The target is a DUF6514 family protein from Eubacteriales.

Target sequence: MLFNKVYVGEAVENTLQIQYFVIQRENFYGIGLEEATERGILCDYEYFTEEQEEALEVAKMLQQGSVTLTSMTEILDDYIQ

Starting minibinder sequence: SERRVFRLRGLSDEEIREELYQAYLFLKERGLEPNFAADLNEDIFEAIYEGIPATRFRVRRGGKRYTLFLDEDYNLHVEVN

Folding the sequences together gives this model.
Amino acid sequence: MLFNKVYVGEAVENTLQIQYFVIQRENFYGIGLEEATERGILCDYEYFTEEQEEALEVAKMLQQGSVTLTSMTEILDDYIQ
Amino acid sequence: SERRVFRLRGLSDEEIREELYQAYLFLKERGLEPNFAADLNEDIFEAIYEGIPATRFRVRRGGKRYTLFLDEDYNLHVEVN
């Protein structure tokens, strides 16, 4: 992978283990979710800010809410609007 | 068109890179910085090489939202909103 991932935390939701990250490419930041499955890890990454602290705040919010890949896009759409 | 699908299943590495070049052109022509678009395509190529079941990258930049989604059938969905 050609980008930086910084682990923020994890959650278990309905036996699914989800890991939350801040991602970075140069001076652009975002969040990542990695959901463990029997077939491997499903990955979802979104860059949305030049502010590392904002990306960290969003990643922590997602982790504290145990947000899954199925709801991530909708939650980010509402937040970043 | 603001959405394209590239079918990557069964292609050689060279053929995949040709399709990714077309995805790069699609993103660049719609305002994504050339180096960022190229890096995202390389991330998609590496996801294919590693056998990751599904991967999505989204970028919110310049008032637009760019999406690359590699699904479990190895169709690459590229969208600009």

All structures and outcomes here are computed predictions, not measurements.

## Positions 36 and 59

The binder's F36 rests against target R25, F28 and Y47, and its V59 shares the last two. What happens to binding with F to W at position 36 and V to F at position 59? It likely goes down, so the starting sequence remains the working design. F59 keeps both partners, but W36 loses Y47. Two larger side chains may crowd this patch, though neither mutation is tested alone.

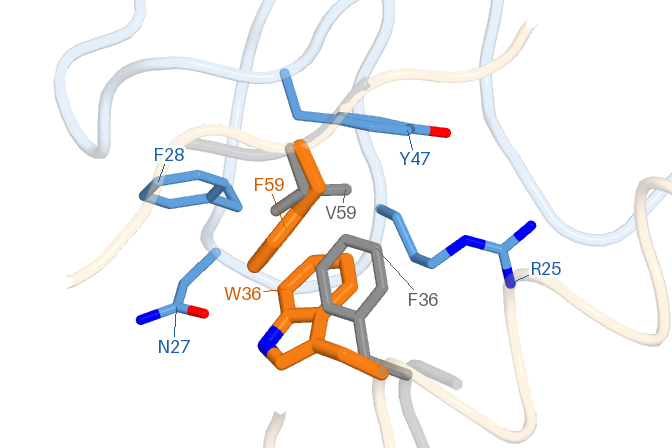
F to W at position 36 and V to F at position 59, with old side chains gray, new ones orange and target R25, F28 and Y47 blue. Dashes in these pictures mark polar contacts in a single prediction; only those that persist from model to model count as bonds in the text.

## Position 55

T55, on the binder's second strand, touches target Y45. Does T to I at position 55 compromise binding? No, it is a predicted improvement and enters the working design. I55 reaches target C43 as well as Y45, and binder I52 also meets C43. A fully nonpolar side chain probably suits these hydrophobic neighbours better than one bearing a hydroxyl.

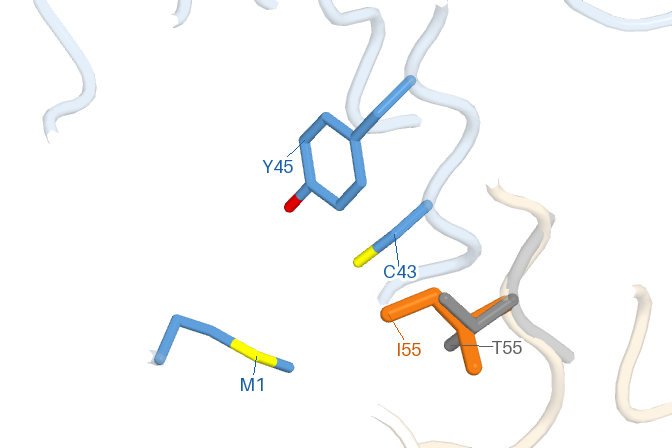
T to I at position 55, beside target C43 and Y45.

## Position 36

F to I at position 36 replaces the ring lying against target R25, F28 and Y47. Does this variant hold on more tightly? Seemingly not; its predicted grip loosens greatly, and it is discarded. I36 only grazes F28, suggesting that hydrophobicity cannot replace a flat ring's reach.

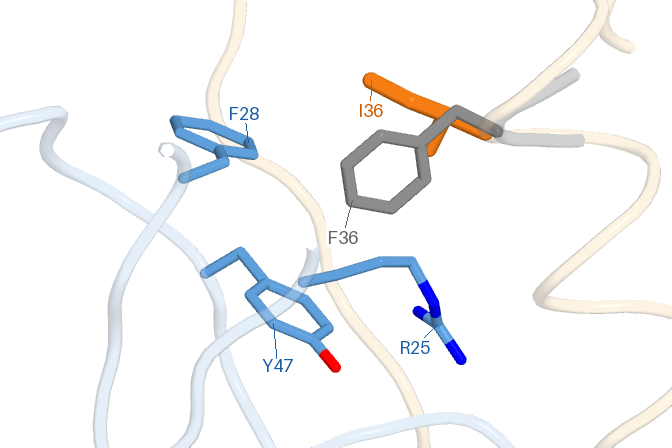
F to I at position 36, with target R25, F28 and Y47.

## Positions 60 and 61

Binder R60 forms salt bridges with target E46 and D77 and touches F48 and I80, while binder R61 meets target F28 and E50. True or false: R to Q at position 60 with R to K at position 61 leaves binding about equal? True, as modelled, and the working design stands. Both positions lose their salt bridges but keep nonpolar contacts. Binder R58 picks up target D77, perhaps compensating.

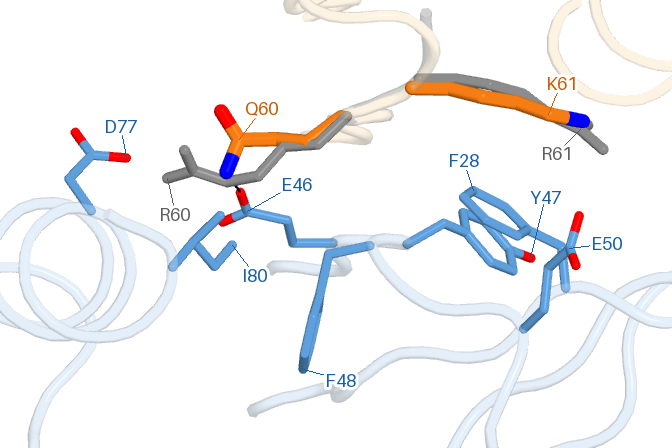
R to Q at position 60 and R to K at position 61, near target F28, E46, E50 and D77.

## Position 36

F to G at position 36 removes the side chain facing target R25, F28 and Y47. Would you expect this to improve or spoil binding? The prediction is that it spoils it badly, so F36 stays. G36 makes no lasting contact, and binder D43 loses its hydrogen bond to target L2. Glycine may also loosen the helix carrying both binder residues.

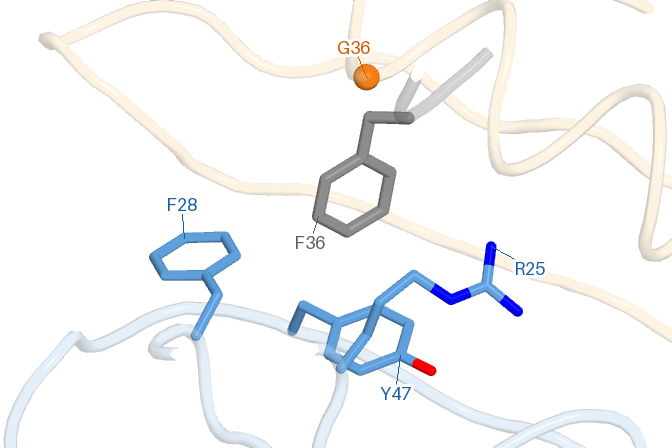
F to G at position 36, with target R25, F28 and Y47.

## Positions 60 and 65

Binder R60 and R65 both pair with target D77, and R60 also with target E46. What happens to binding with R to M at position 60 and R to K at position 65? It likely goes up, and both mutations carry forward. M60 lies against target E46, F48 and I80, K65 only brushes D77, and binder R58 gains a salt bridge to D77. Methionine may suit this partly nonpolar surface, but the credit cannot be divided.

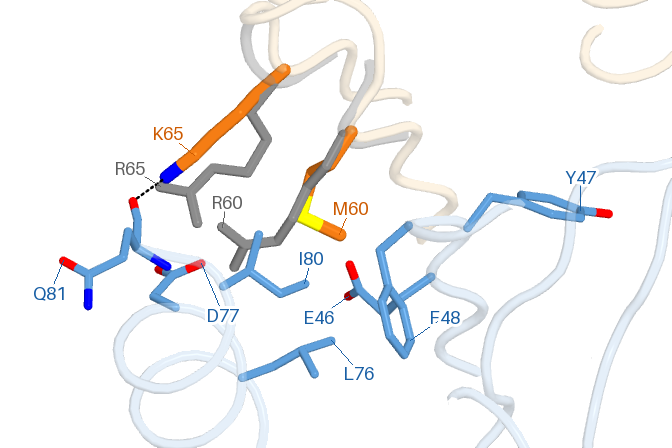
R to M at position 60 and R to K at position 65, near target F48, D77 and I80.

## Positions 59 and 61

Binder V59 touches target F28 and Y47; binder R61 touches F28 and pairs with target E50. Do V to M at position 59 and R to Y at position 61 compromise binding? Yes, severely in the prediction, and neither is kept. The aromatic contacts persist, but the salt bridge disappears, as does some of the binder helix's packing against target L2 and F3. Lost charge or added bulk could be responsible.

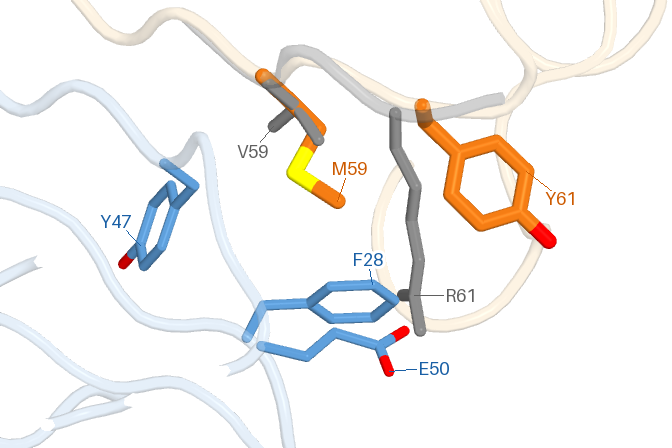
V to M at position 59 and R to Y at position 61, beside target F28, Y47 and E50.

## Position 58

Binder R58 forms salt bridges with target E46 and D77. Does R to H at position 58 tighten the hold? Apparently not; the modelled hold is far weaker, and R58 stays. H58 keeps the backbone hydrogen bonds to target Y45 and Y47 and touches Y79, but both bridges vanish. Histidine is probably too short and too rarely charged to replace them.

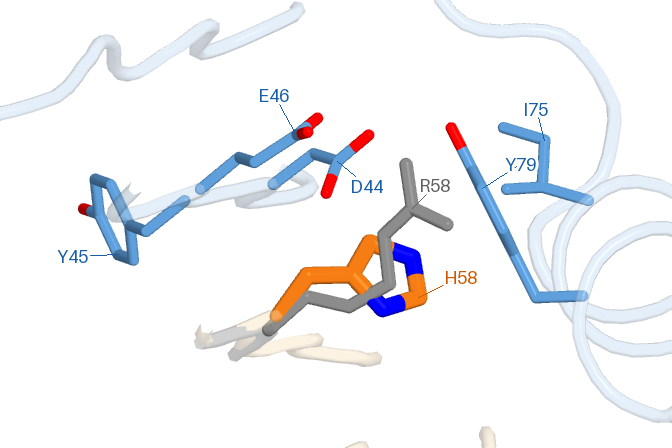
R to H at position 58, with the old binder laid onto the new pose, near target E46 and Y79.

## Position 72

E72, in a binder loop, pairs with target R39. True or false: the variant with E to R at position 72 binds about as well as the working design? False; it is predicted to bind far worse and is dropped. No reliable bound arrangement emerges, so repulsion from R39 is only a plausible explanation.

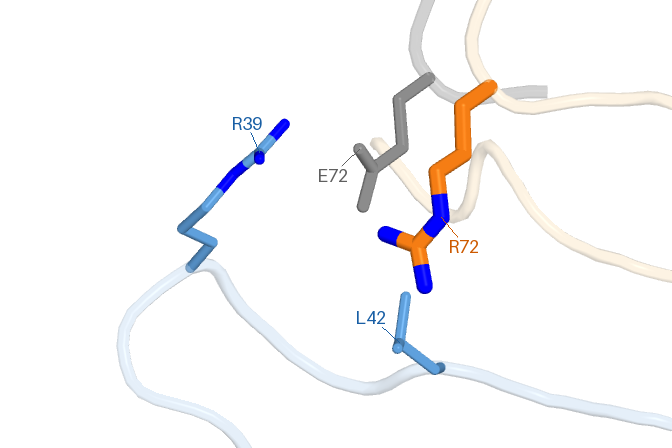
E to R at position 72, with target R39 and L42.

## Position 36

F to A at position 36 leaves a methyl group where the ring meets target R25, F28 and Y47. Does that tend to help or harm? It greatly harms predicted binding and is set aside. A36 has no stable contact. Since alanine favors helices, the missing ring is the likeliest cause, as with isoleucine and glycine.

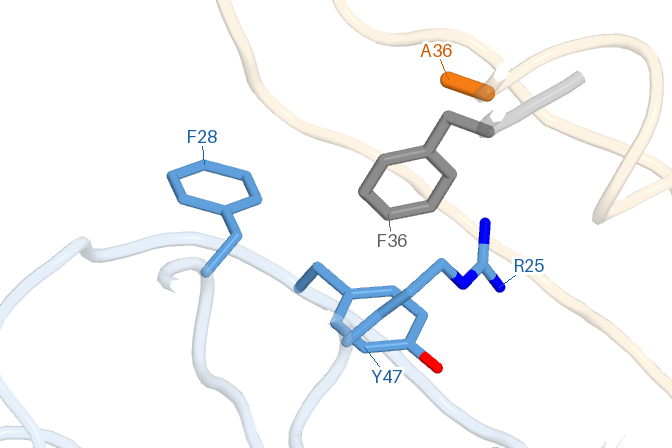
F to A at position 36, with target R25, F28 and Y47.

## Position 53

P53, just before the binder's second strand, sits against target R39, G40 and L42. What does P to L at position 53 do to binding? It likely strengthens it, and L53 joins the working design. Leucine keeps those contacts and adds a backbone hydrogen bond with target I41, plausibly using the amide hydrogen that proline lacks.

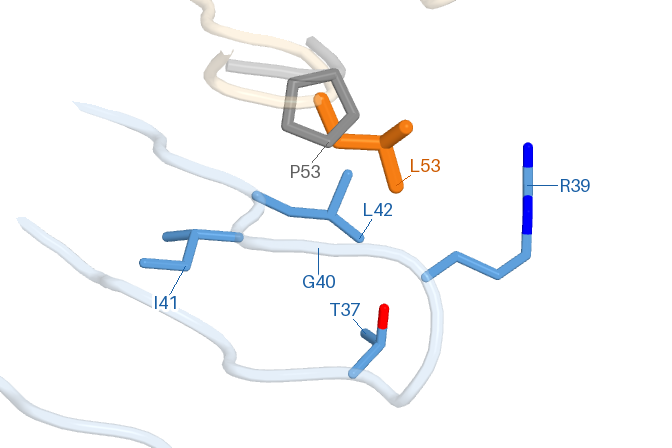
P to L at position 53, beside target R39, G40, I41 and L42.

## Position 43

Binder D43 touches target M1, L2 and F3 and hydrogen bonds to the L2 backbone. Does D to P at position 43 compromise binding? Yes, computed binding weakens, so D43 remains. P43 holds no steady contact, and binder F36 loses its partners too. Proline probably distorts their shared helix.

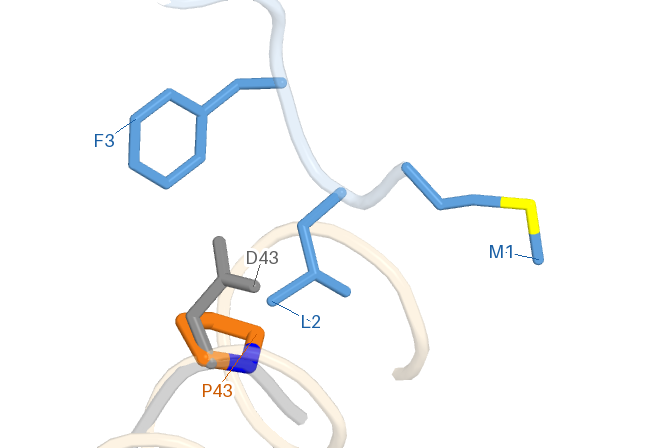
D to P at position 43, with target M1, L2 and F3.

## Position 60

Binder M60 lies against target E46, F48, L76 and I80. Does M to W at position 60 give a tighter grip? The prediction says yes, and the working design takes it. W60 touches target F48, D77 and I80 and hydrogen bonds to target E46. Tryptophan seems to suit this mixed surface by combining a broad ring with a hydrogen bond donor.

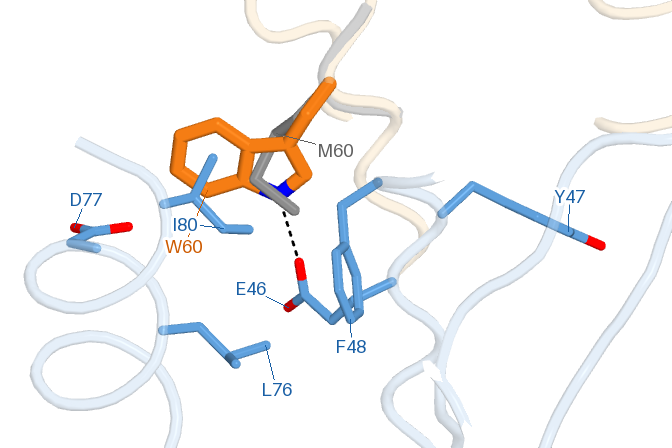
M to W at position 60, among target E46, F48, D77 and I80.

## Position 53

Binder L53 contacts target R39, G40 and L42. True or false: L to A at position 53 leaves binding about equal? True, by prediction, and L53 is retained. Of those contacts A53 keeps only G40, yet the backbone bond to target I41 survives. The earlier gain therefore probably owes more to removing proline than to leucine's bulk.

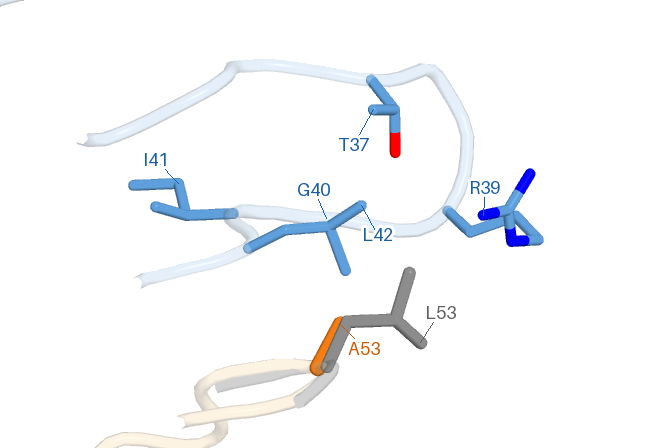
L to A at position 53, beside target G40, I41 and L42.

## Positions 56 and 57

Binder R56 pairs with target D44 and E46 and hydrogen bonds to T73, while binder F57 rests on target F3 and Y45. Would R to I at position 56 with F to E at position 57 improve or spoil binding? They are predicted to spoil it badly and are rejected. The variant has no dependable placement. Losing salt bridges and putting a charge among aromatic rings could each contribute.

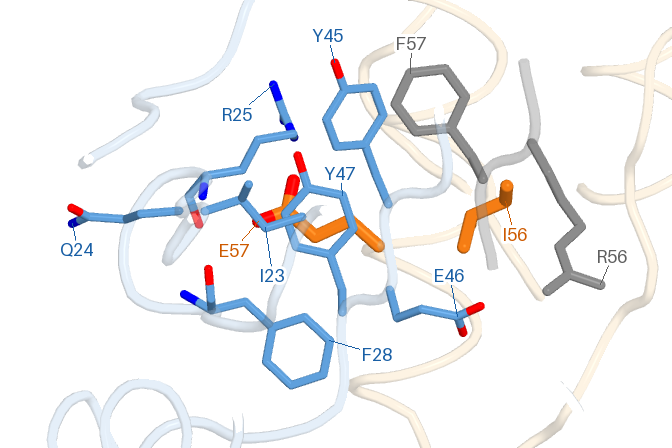
R to I at position 56 and F to E at position 57, laid onto the earlier design's pose, near target Y45, E46 and Y47.

## Position 58

R to Q at position 58 removes the charge facing target E46 and D77. What happens to binding? It likely falls, so R58 stays. Q58 preserves the backbone bonds but forms no salt bridges, and binder W60 loses its hydrogen bond to target E46. As with histidine, the result suggests that positive charge matters here.

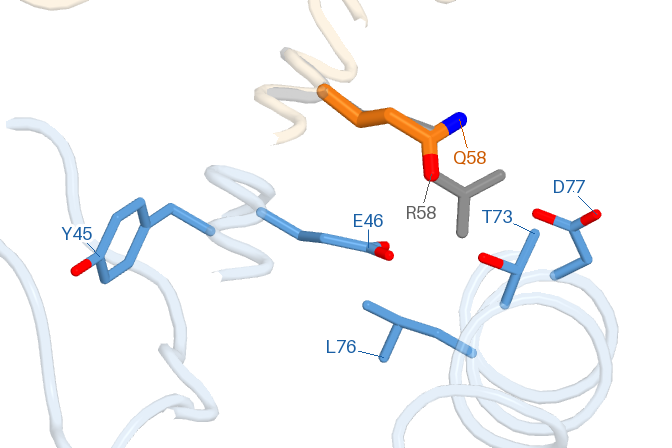
R to Q at position 58, near target E46 and D77.

## Positions 46 and 56

The binder's own E46 hydrogen bonds to the backbone of target M1, and its R56 engages target D44, E46 and T73. Do E to N at position 46 and R to V at position 56 compromise binding? Yes, as modelled, and neither carries forward. N46 scarcely reaches M1, V56 keeps its backbone bonds without the salt bridges, and binder R58 loses its bridge to target D77. These polar losses probably matter, though either mutation could be responsible.

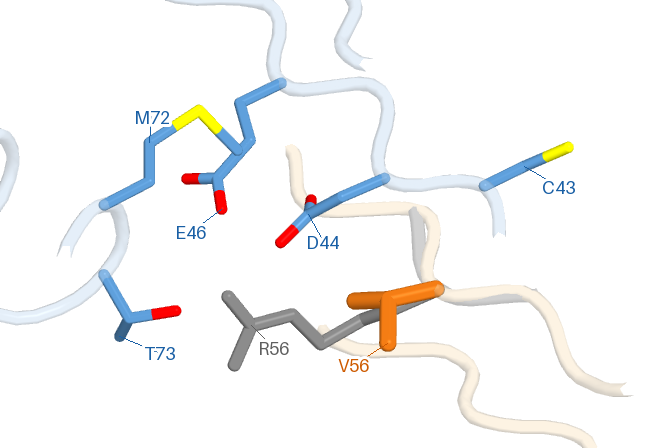
R to V at position 56, with target D44, E46 and T73.

## Position 42

Binder E42 leans on target L2. Does E to W at position 42 tighten the hold? Seemingly not; the predicted grip stays similar, and E42 is kept. W42 still touches only L2, so the larger ring apparently finds nothing more to use.

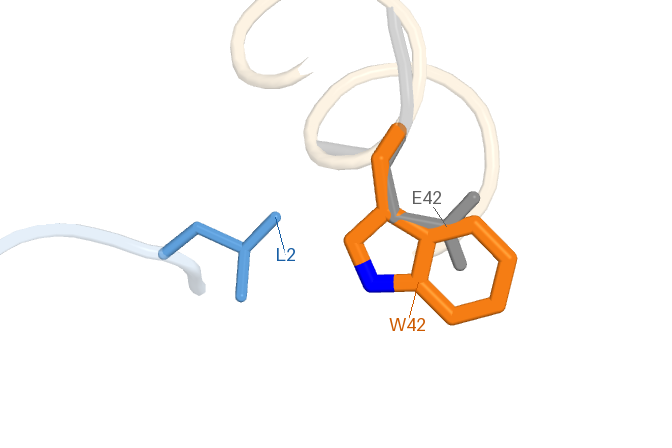
E to W at position 42, beside target L2.

## What the target wants

The best design carries I55, L53, W60 and K65, and is predicted to bind far better than the start.

Final sequence: SERRVFRLRGLSDEEIREELYQAYLFLKERGLEPNFAADLNEDIFEAIYEGILAIRFRVWRGGKKYTLFLDEDYNLHVEVN

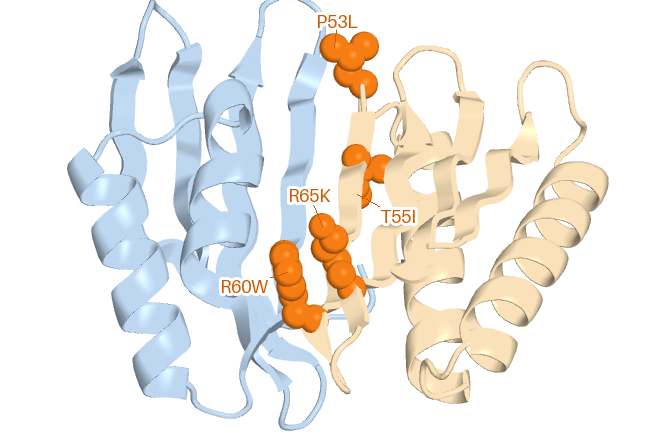
The final complex, with the target pale blue, the binder pale orange and side chains that differ from the start as orange spheres.

The predictions favor a binder whose positions 53 to 60 pair, backbone to backbone, with target I41, C43, Y45 and Y47. Along that stretch they favor leucine or alanine at 53, a nonpolar side chain at 55 and tryptophan at 60. Arginine at 58, and probably at 56, suits the acidic patch of target D44, E46 and D77. Binder F57 and V59 cover aromatic target residues, though neither is tested alone.

Elsewhere, the predictions favor phenylalanine at 36 against target R25, F28 and Y47, and an acidic residue at 72 facing target R39. They argue against smaller side chains at 36, proline at 43 or 53, loss of charge at 58 and reversal of charge at 72.